# Tuning a nanobody against ribosomal protein bL17

The target, large ribosomal subunit protein bL17: MAYRKLGRDSSARKALLRSILTSFFAHGRIETTEAKAKETASLADQMITLAKRGDLHARRQVLSFLMDEEVTKKLFDIIAPKYQERQGGYTRVLKLGPRRGDAAPMAILELV

The starting nanobody: EVQLVESGGGLVKPGGSLRLSCAASGFTSDFKYLAWFRQAPGKEREFVSAIIQDVFTLYADSVKGRFTISRDNAKNSLYLQMNSLRAEDTAVYYCARSKRTGDVLNPEEFKYWGQGTLVTVSS

In silico complex, binder last:
Amino acid sequence: MAYRKLGRDSSARKALLRSILTSFFAHGRIETTEAKAKETASLADQMITLAKRGDLHARRQVLSFLMDEEVTKKLFDIIAPKYQERQGGYTRVLKLGPRRGDAAPMAILELV
Amino acid sequence: EVQLVESGGGLVKPGGSLRLSCAASGFTSDFKYLAWFRQAPGKEREFVSAIIQDVFTLYADSVKGRFTISRDNAKNSLYLQMNSLRAEDTAVYYCARSKRTGDVLNPEEFKYWGQGTLVTVSS
């Protein structure tokens, strides 16, 4: 019986990705598992695309996900303007190999 | 090889509701964006809503609060619950998917489209 696990897993996954993405924009790079880095990269690219538009609707939607006013402001005012001449590909994933313990493949996600 | 098939369109009175479905078949892994667009007569295809990586939902300002996007991974299906329908919502609704990131609001980012389902909102 997995329906509660699936719902709880989905909510927990969203909270984790929000935390990782918020930290990523705050610092410009993060270390995490390769799978999470790739998922976060996809979200980060879309968030930067919305921030390049700069309108109030885009800002509200980004804030509703990040739930962090200071990081959202940094994304719109500082990060996104650096990419006005670029169409996509705002992040890169640098593979680090397996970590100790469970041997999970690790990576660094950073702004290009 | 990927097929997307929309259903659930029809005629409804203003204030009514419809639920659109989009079934996907074929090879369906690696999609980054799952989206709904619509095209009214004489207008360009416009963004309605999307899910990104199953966690980030977006809505056009005109439908926010009235439409809800969702998916069922077990059935490989995407849904659009449309409430409080208005005459301005009359359009052919298309589901779309993309394997790459970009501007989800831009239909050119999407290579995989259904054939569309007609929604008519009229008295």

The site is mostly helical. Target residues Leu17, Leu43, Met47, Leu50 and Phe65 form a hydrophobic patch, bordered by basic Arg13 and Lys14 and by polar Ser42, Gln46, Thr49 and Gln61. The nanobody covers the patch with its second complementarity-determining region (CDR2), while CDR1 and CDR3 approach the area around Gln46. Residues are numbered sequentially along each chain, without an antibody numbering scheme.

Every structure here, and every verdict on whether a mutation helps, harms or leaves binding unchanged, comes from computation rather than experiment. Each variant is made from, and compared with, the current lead, which at first is the starting nanobody.

## The hydrophobic patch and neighbouring Gln46

Phe56Leu, in CDR2, underperforms the current lead in silico. The original ring rests against target Leu43, Met47, Leu50, Gln61 and Phe65, whereas the leucine variant cannot be placed reliably, so its contacts are unknown. Leucine is still hydrophobic, which suggests that the position also needs the breadth of an aromatic ring.

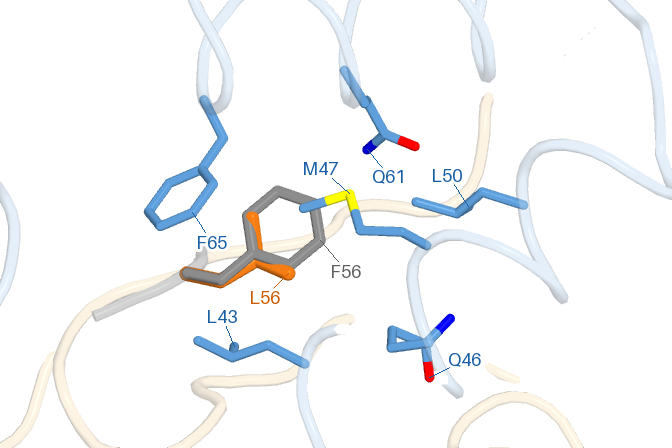
Phe56Leu, with the old side chain in gray, the new one in orange and target residues, including Leu43, Met47, Leu50 and Phe65, in blue. In every panel, a dashed line is a polar contact in that particular model; the discussion ignores those that don't recur across predictions.

Leu58His, further along CDR2, underperforms by a wide margin. Leucine lies against target Leu50 and Gln61, and with histidine no dependable binding mode emerges. A polar imidazole is probably a poor partner for the nonpolar side chain of Leu50.

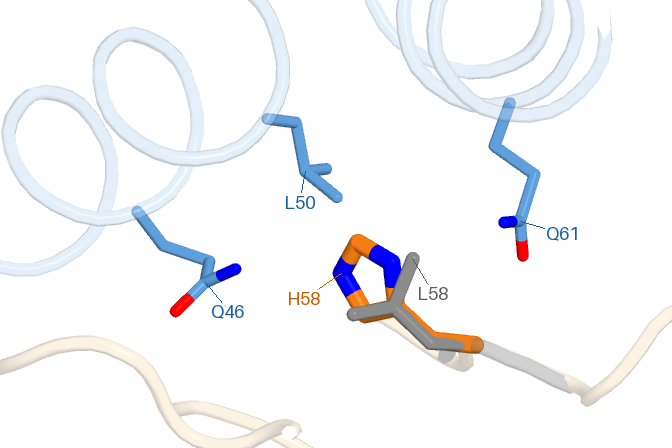
Leu58His laid onto the current lead's pose, with target Gln46, Leu50 and Gln61.

In CDR3, Val104Gly falls far short of the current lead. Valine touches target Gln46 and hydrogen-bonds to it through the backbone; the variant's placement is uncertain. Glycine could in principle make the same bond, so the valine side chain may be needed both for packing and for holding the backbone in position.

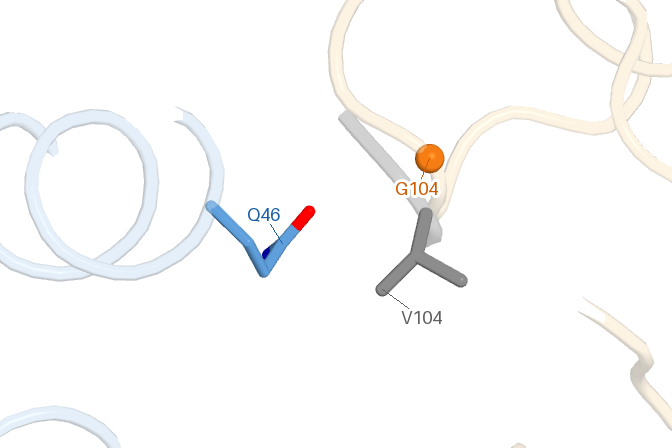
Val104Gly superimposed on the current lead's pose, beside target Gln46.

Phe56Ile underperforms heavily in silico. No trustworthy arrangement replaces the ring's contacts with target Leu43, Met47, Leu50 and Phe65. Both aliphatic replacements thus lose ground, consistent with a need for a broad, flat side chain. Isoleucine also branches close to the backbone, which may make it especially awkward here.

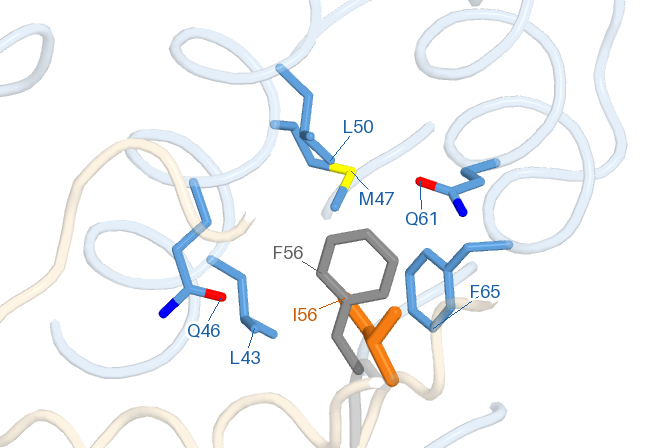
Phe56Ile among target residues including Leu43, Met47, Leu50 and Phe65.

## CDR2 and the edges of the patch

With Val55Gly, the nanobody greatly underperforms the current lead. Val55 nestles among target Lys14, Leu17, Leu43 and Phe65, and without its side chain the model finds no convincing complex. The likely costs are lost hydrophobic burial and a more flexible loop.

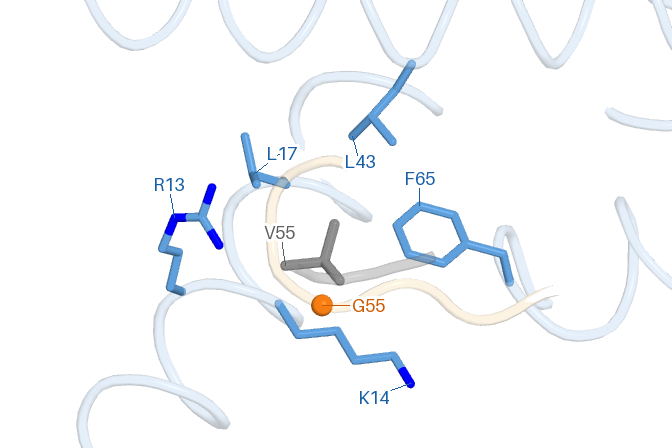
Val55Gly laid onto the current lead's pose, with target Arg13, Lys14, Leu17, Leu43 and Phe65.

Asp54Arg, next door, underperforms severely. The aspartate only grazes target Arg13, and the variant has no reliable placement, so contacts alone explain little. Electrostatics offers a possible reason: the mutation turns a negative charge into a positive one near target Arg13 and Lys14.

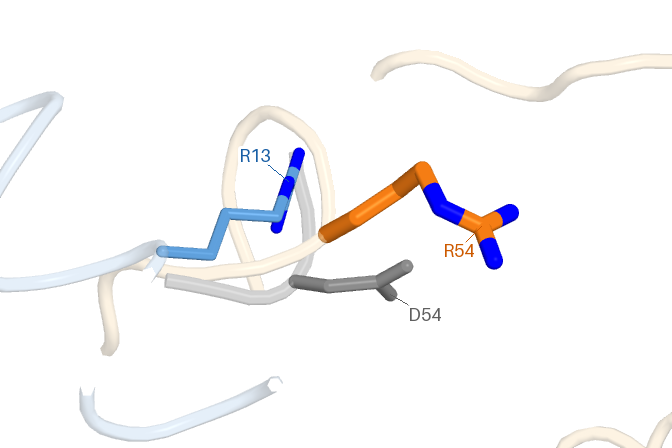
Asp54Arg superimposed on the current lead's pose, near target Arg13.

The Ile52Tyr variant trails far behind the current lead. Isoleucine fits against target Leu43 and Gln46, but where tyrosine would sit is unresolved. Its larger, rigid ring may not match a space suited to a compact aliphatic group.

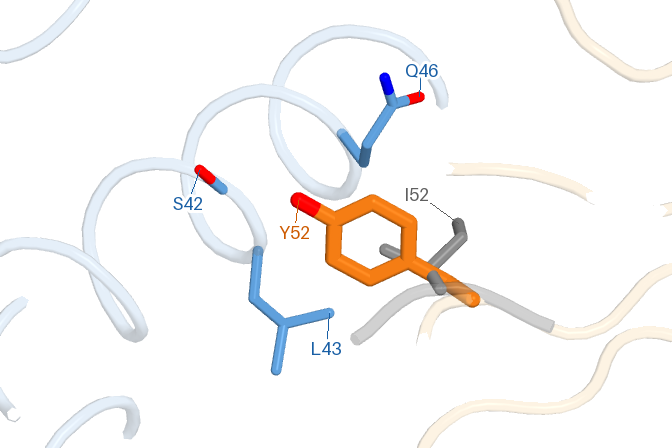
Ile52Tyr with target Ser42, Leu43 and Gln46.

Asp54Lys underperforms by a large margin in silico. The light contact with target Arg13 gives way to an uncertain complex. Lysine and arginine differ in shape but share a charge, which supports the idea of repulsion, although losing an aspartate that shapes the CDR2 turn would also fit both results.

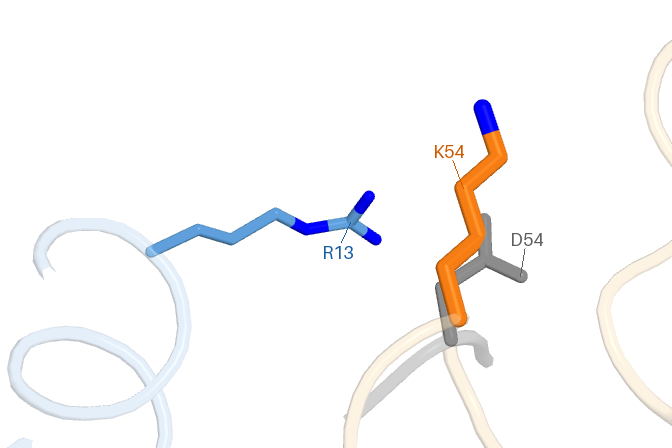
Asp54Lys beside target Arg13.

Val55Trp leaves the design far below the current lead. Valine's contacts with target Lys14, Leu17, Leu43 and Phe65 have no dependable counterpart in the variant, and the indole is probably too bulky. Taken with the glycine result, this suggests a space that needs filling but has little room to spare.

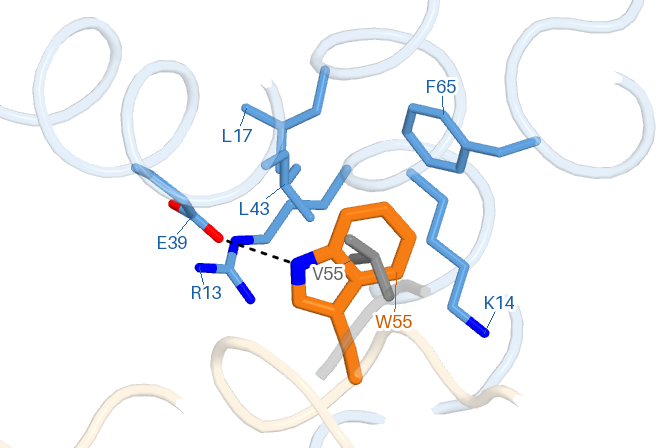
Val55Trp among target residues including Lys14, Leu17, Leu43 and Phe65.

Ile52Thr strongly underperforms. Threonine keeps isoleucine's β-branch but is shorter and brings a hydroxyl to a position that meets target Leu43 and Gln46. The variant cannot be positioned with confidence. Since tyrosine also fares badly, both the size and the purely nonpolar character of isoleucine may matter.

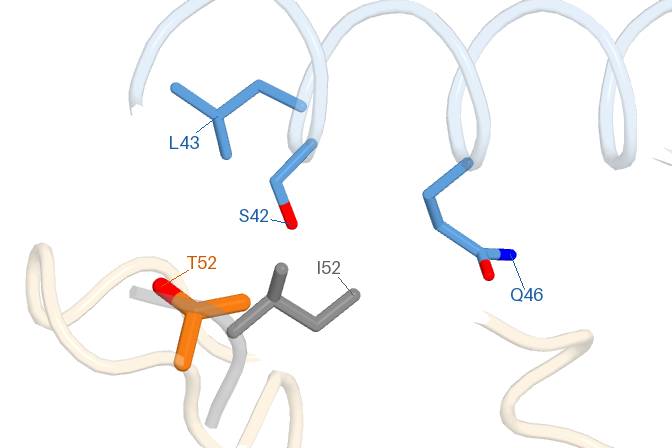
Ile52Thr laid onto the current lead's pose, with target Ser42, Leu43 and Gln46.

## CDR1 and CDR3 along the Gln46 helix

In CDR1, Tyr33Leu underperforms the current lead by a wide margin. Tyrosine hydrogen-bonds to target Gln46, which a leucine side chain cannot do, and the variant yields no well-defined complex. The loss could reflect the missing hydroxyl, the missing ring or both.

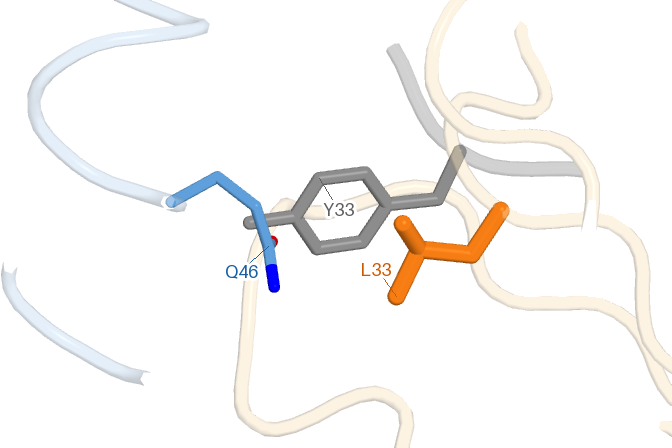
Tyr33Leu beside target Gln46.

In CDR3, Thr101Val outperforms the current lead by a wide margin in silico and is carried forward. Threonine lies against target Ser42, whereas valine, with a methyl in place of the hydroxyl, only brushes target Gln46. Other contacts shift too: binder Gln53 gains a hydrogen bond to target Ser42 and a contact with target Glu39, while binder Tyr33 loses its hydrogen bond to Gln46.

Valine's own contact hardly explains so large a gain. One inference is that the mutation lets the loops settle differently, making Ser42 available to binder Gln53. The bond from Tyr33 to Gln46 appears dispensable in this setting.

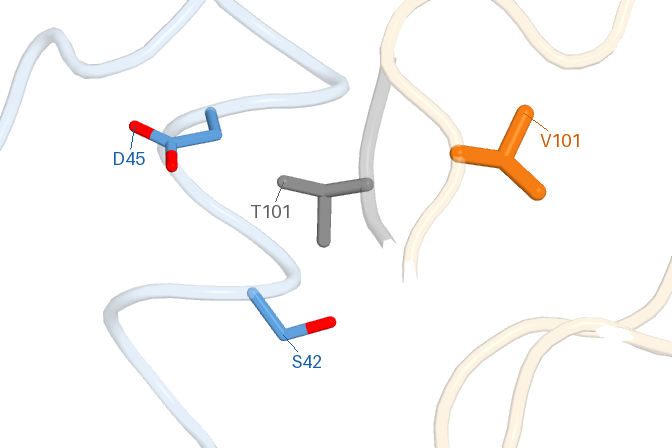
Thr101Val with target Ser42 and Asp45.

Val104Gln greatly underperforms the current lead, which now contains Val101. Val104 provides packing and a backbone hydrogen bond at target Gln46, and neither can be confirmed in the poorly defined variant complex. Although glutamine could offer hydrogen bonds of its own, its long, flexible side chain probably supports this contact less well than compact valine.

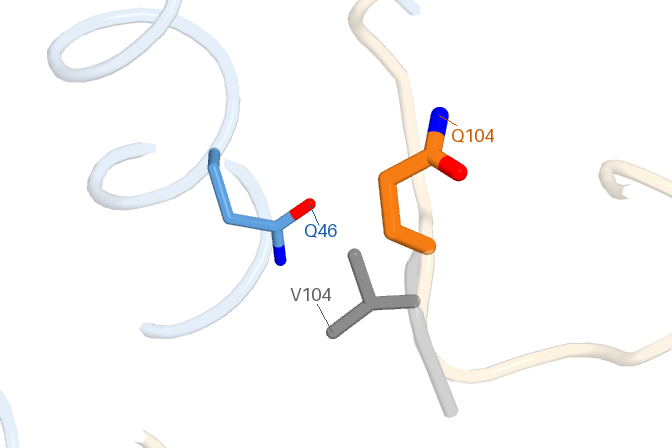
Val104Gln superimposed on the current lead's pose, beside target Gln46.

Val104Gly, this time in the Val101 background, again underperforms heavily. The contacts with target Gln46 once more give way to an unreliable placement. The gain at position 101 therefore does not seem to relieve the need for a branched, nonpolar side chain at 104.

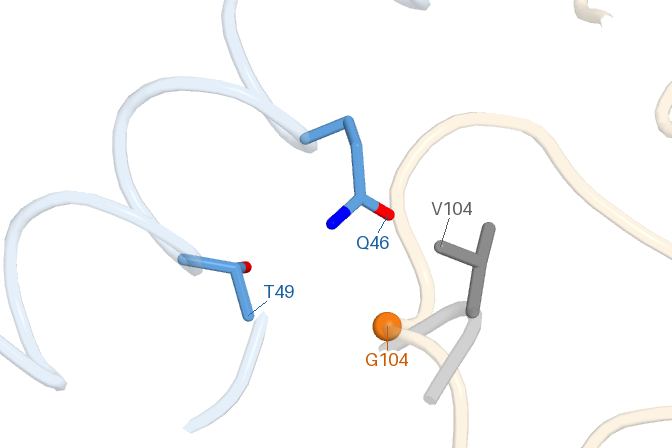
Val104Gly laid onto the current lead's pose, with target Gln46 and Thr49.

## The CDR2 turn and the CDR3 backbone

Val55Met falls far short of the current lead in silico. Methionine is hydrophobic and flexible, yet no credible binding mode replaces valine's fit among target Lys14, Leu17, Leu43 and Phe65. Together, the glycine, tryptophan and methionine variants suggest that a short, branched shape matters here as well as hydrophobicity.

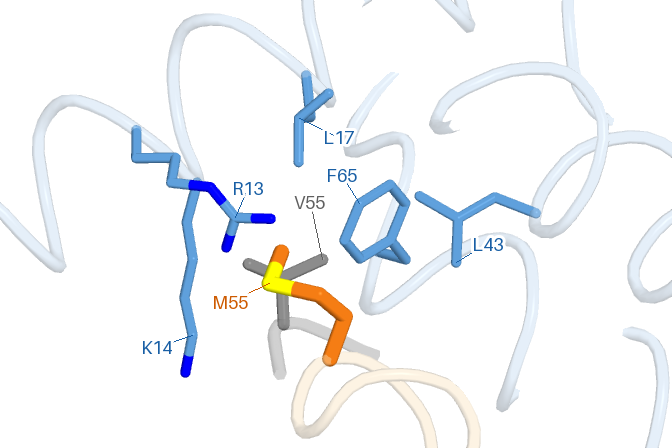
Val55Met with target Arg13, Lys14, Leu17, Leu43 and Phe65.

Gly102Arg, in CDR3, outperforms the current lead in silico and is kept. The glycine backbone hydrogen-bonds to target Thr49, while the arginine backbone bonds to target Gln46 instead. The contacts reveal no salt bridge to account for the gain. Arginine allows fewer backbone conformations than glycine, so it may favor a loop shape that faces Gln46.

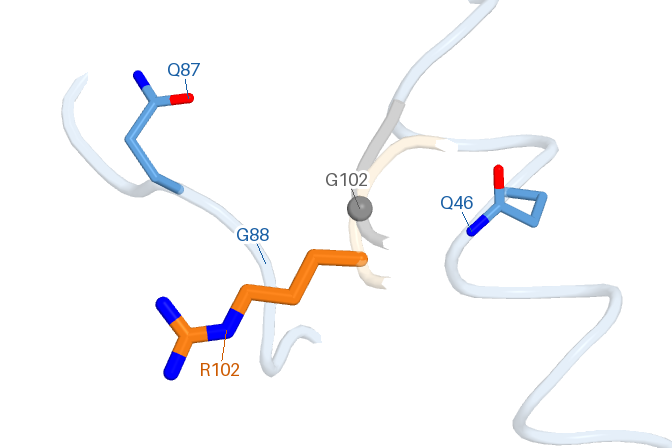
Gly102Arg with target Gln46, Gln87 and Gly88.

## The interface as a whole

The best design overall carries Thr101Val/Gly102Arg: EVQLVESGGGLVKPGGSLRLSCAASGFTSDFKYLAWFRQAPGKEREFVSAIIQDVFTLYADSVKGRFTISRDNAKNSLYLQMNSLRAEDTAVYYCARSKRVRDVLNPEEFKYWGQGTLVTVSS

It far outperforms the starting nanobody in silico, and its interface is predicted with confidence. The backbones of binder Val101, Arg102 and Val104 all hydrogen-bond to target Gln46. Binder Tyr33 now rests against Gln46 and bonds to target Ser42, while binder Gln53 bonds to target Arg13 and Ser42.

Toward the other end of the site, the backbone of binder Tyr59 bonds to target His57 and Gln61, and the nanobody's framework residues Asp61 and Lys64 also meet His57. Binder Asp103 and Leu105 lie against target Thr49 and Arg53, respectively.

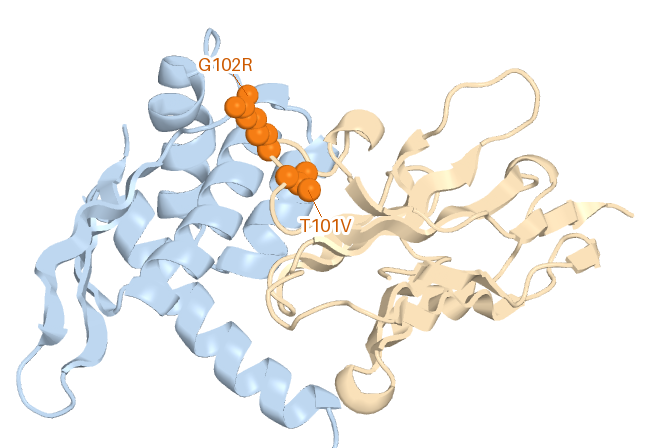
The final complex, with the target in pale blue, the binder in pale orange and the side chains from Thr101Val/Gly102Arg as orange spheres.

## What the target wants from a binder

The predictions favor a closely fitted nonpolar CDR2 surface over the target's hydrophobic patch: isoleucine at binder position 52, a short branched valine at 55, an aromatic ring at 56 and leucine at 58. They disfavor shrinking or enlarging position 55, aliphatic replacements at 56, and the more polar side chains tried at 52 and 58. Near target Arg13, they favor keeping binder Asp54 and avoiding a positive charge at that position.

Around target Ser42 and Gln46, the predictions favor hydrogen bonding, much of it from the CDR3 backbone. The preferred binder residues are valine over threonine at 101, arginine over glycine at 102, and valine over either glycine or glutamine at 104. Binder Tyr33 and Gln53 supply polar side chains to this region in the model; leucine is a poor substitute for the former, and the latter remains untested. Overall, the favored binder preserves the shape of its CDR2 side chains and presents its CDR3 backbone to target Gln46.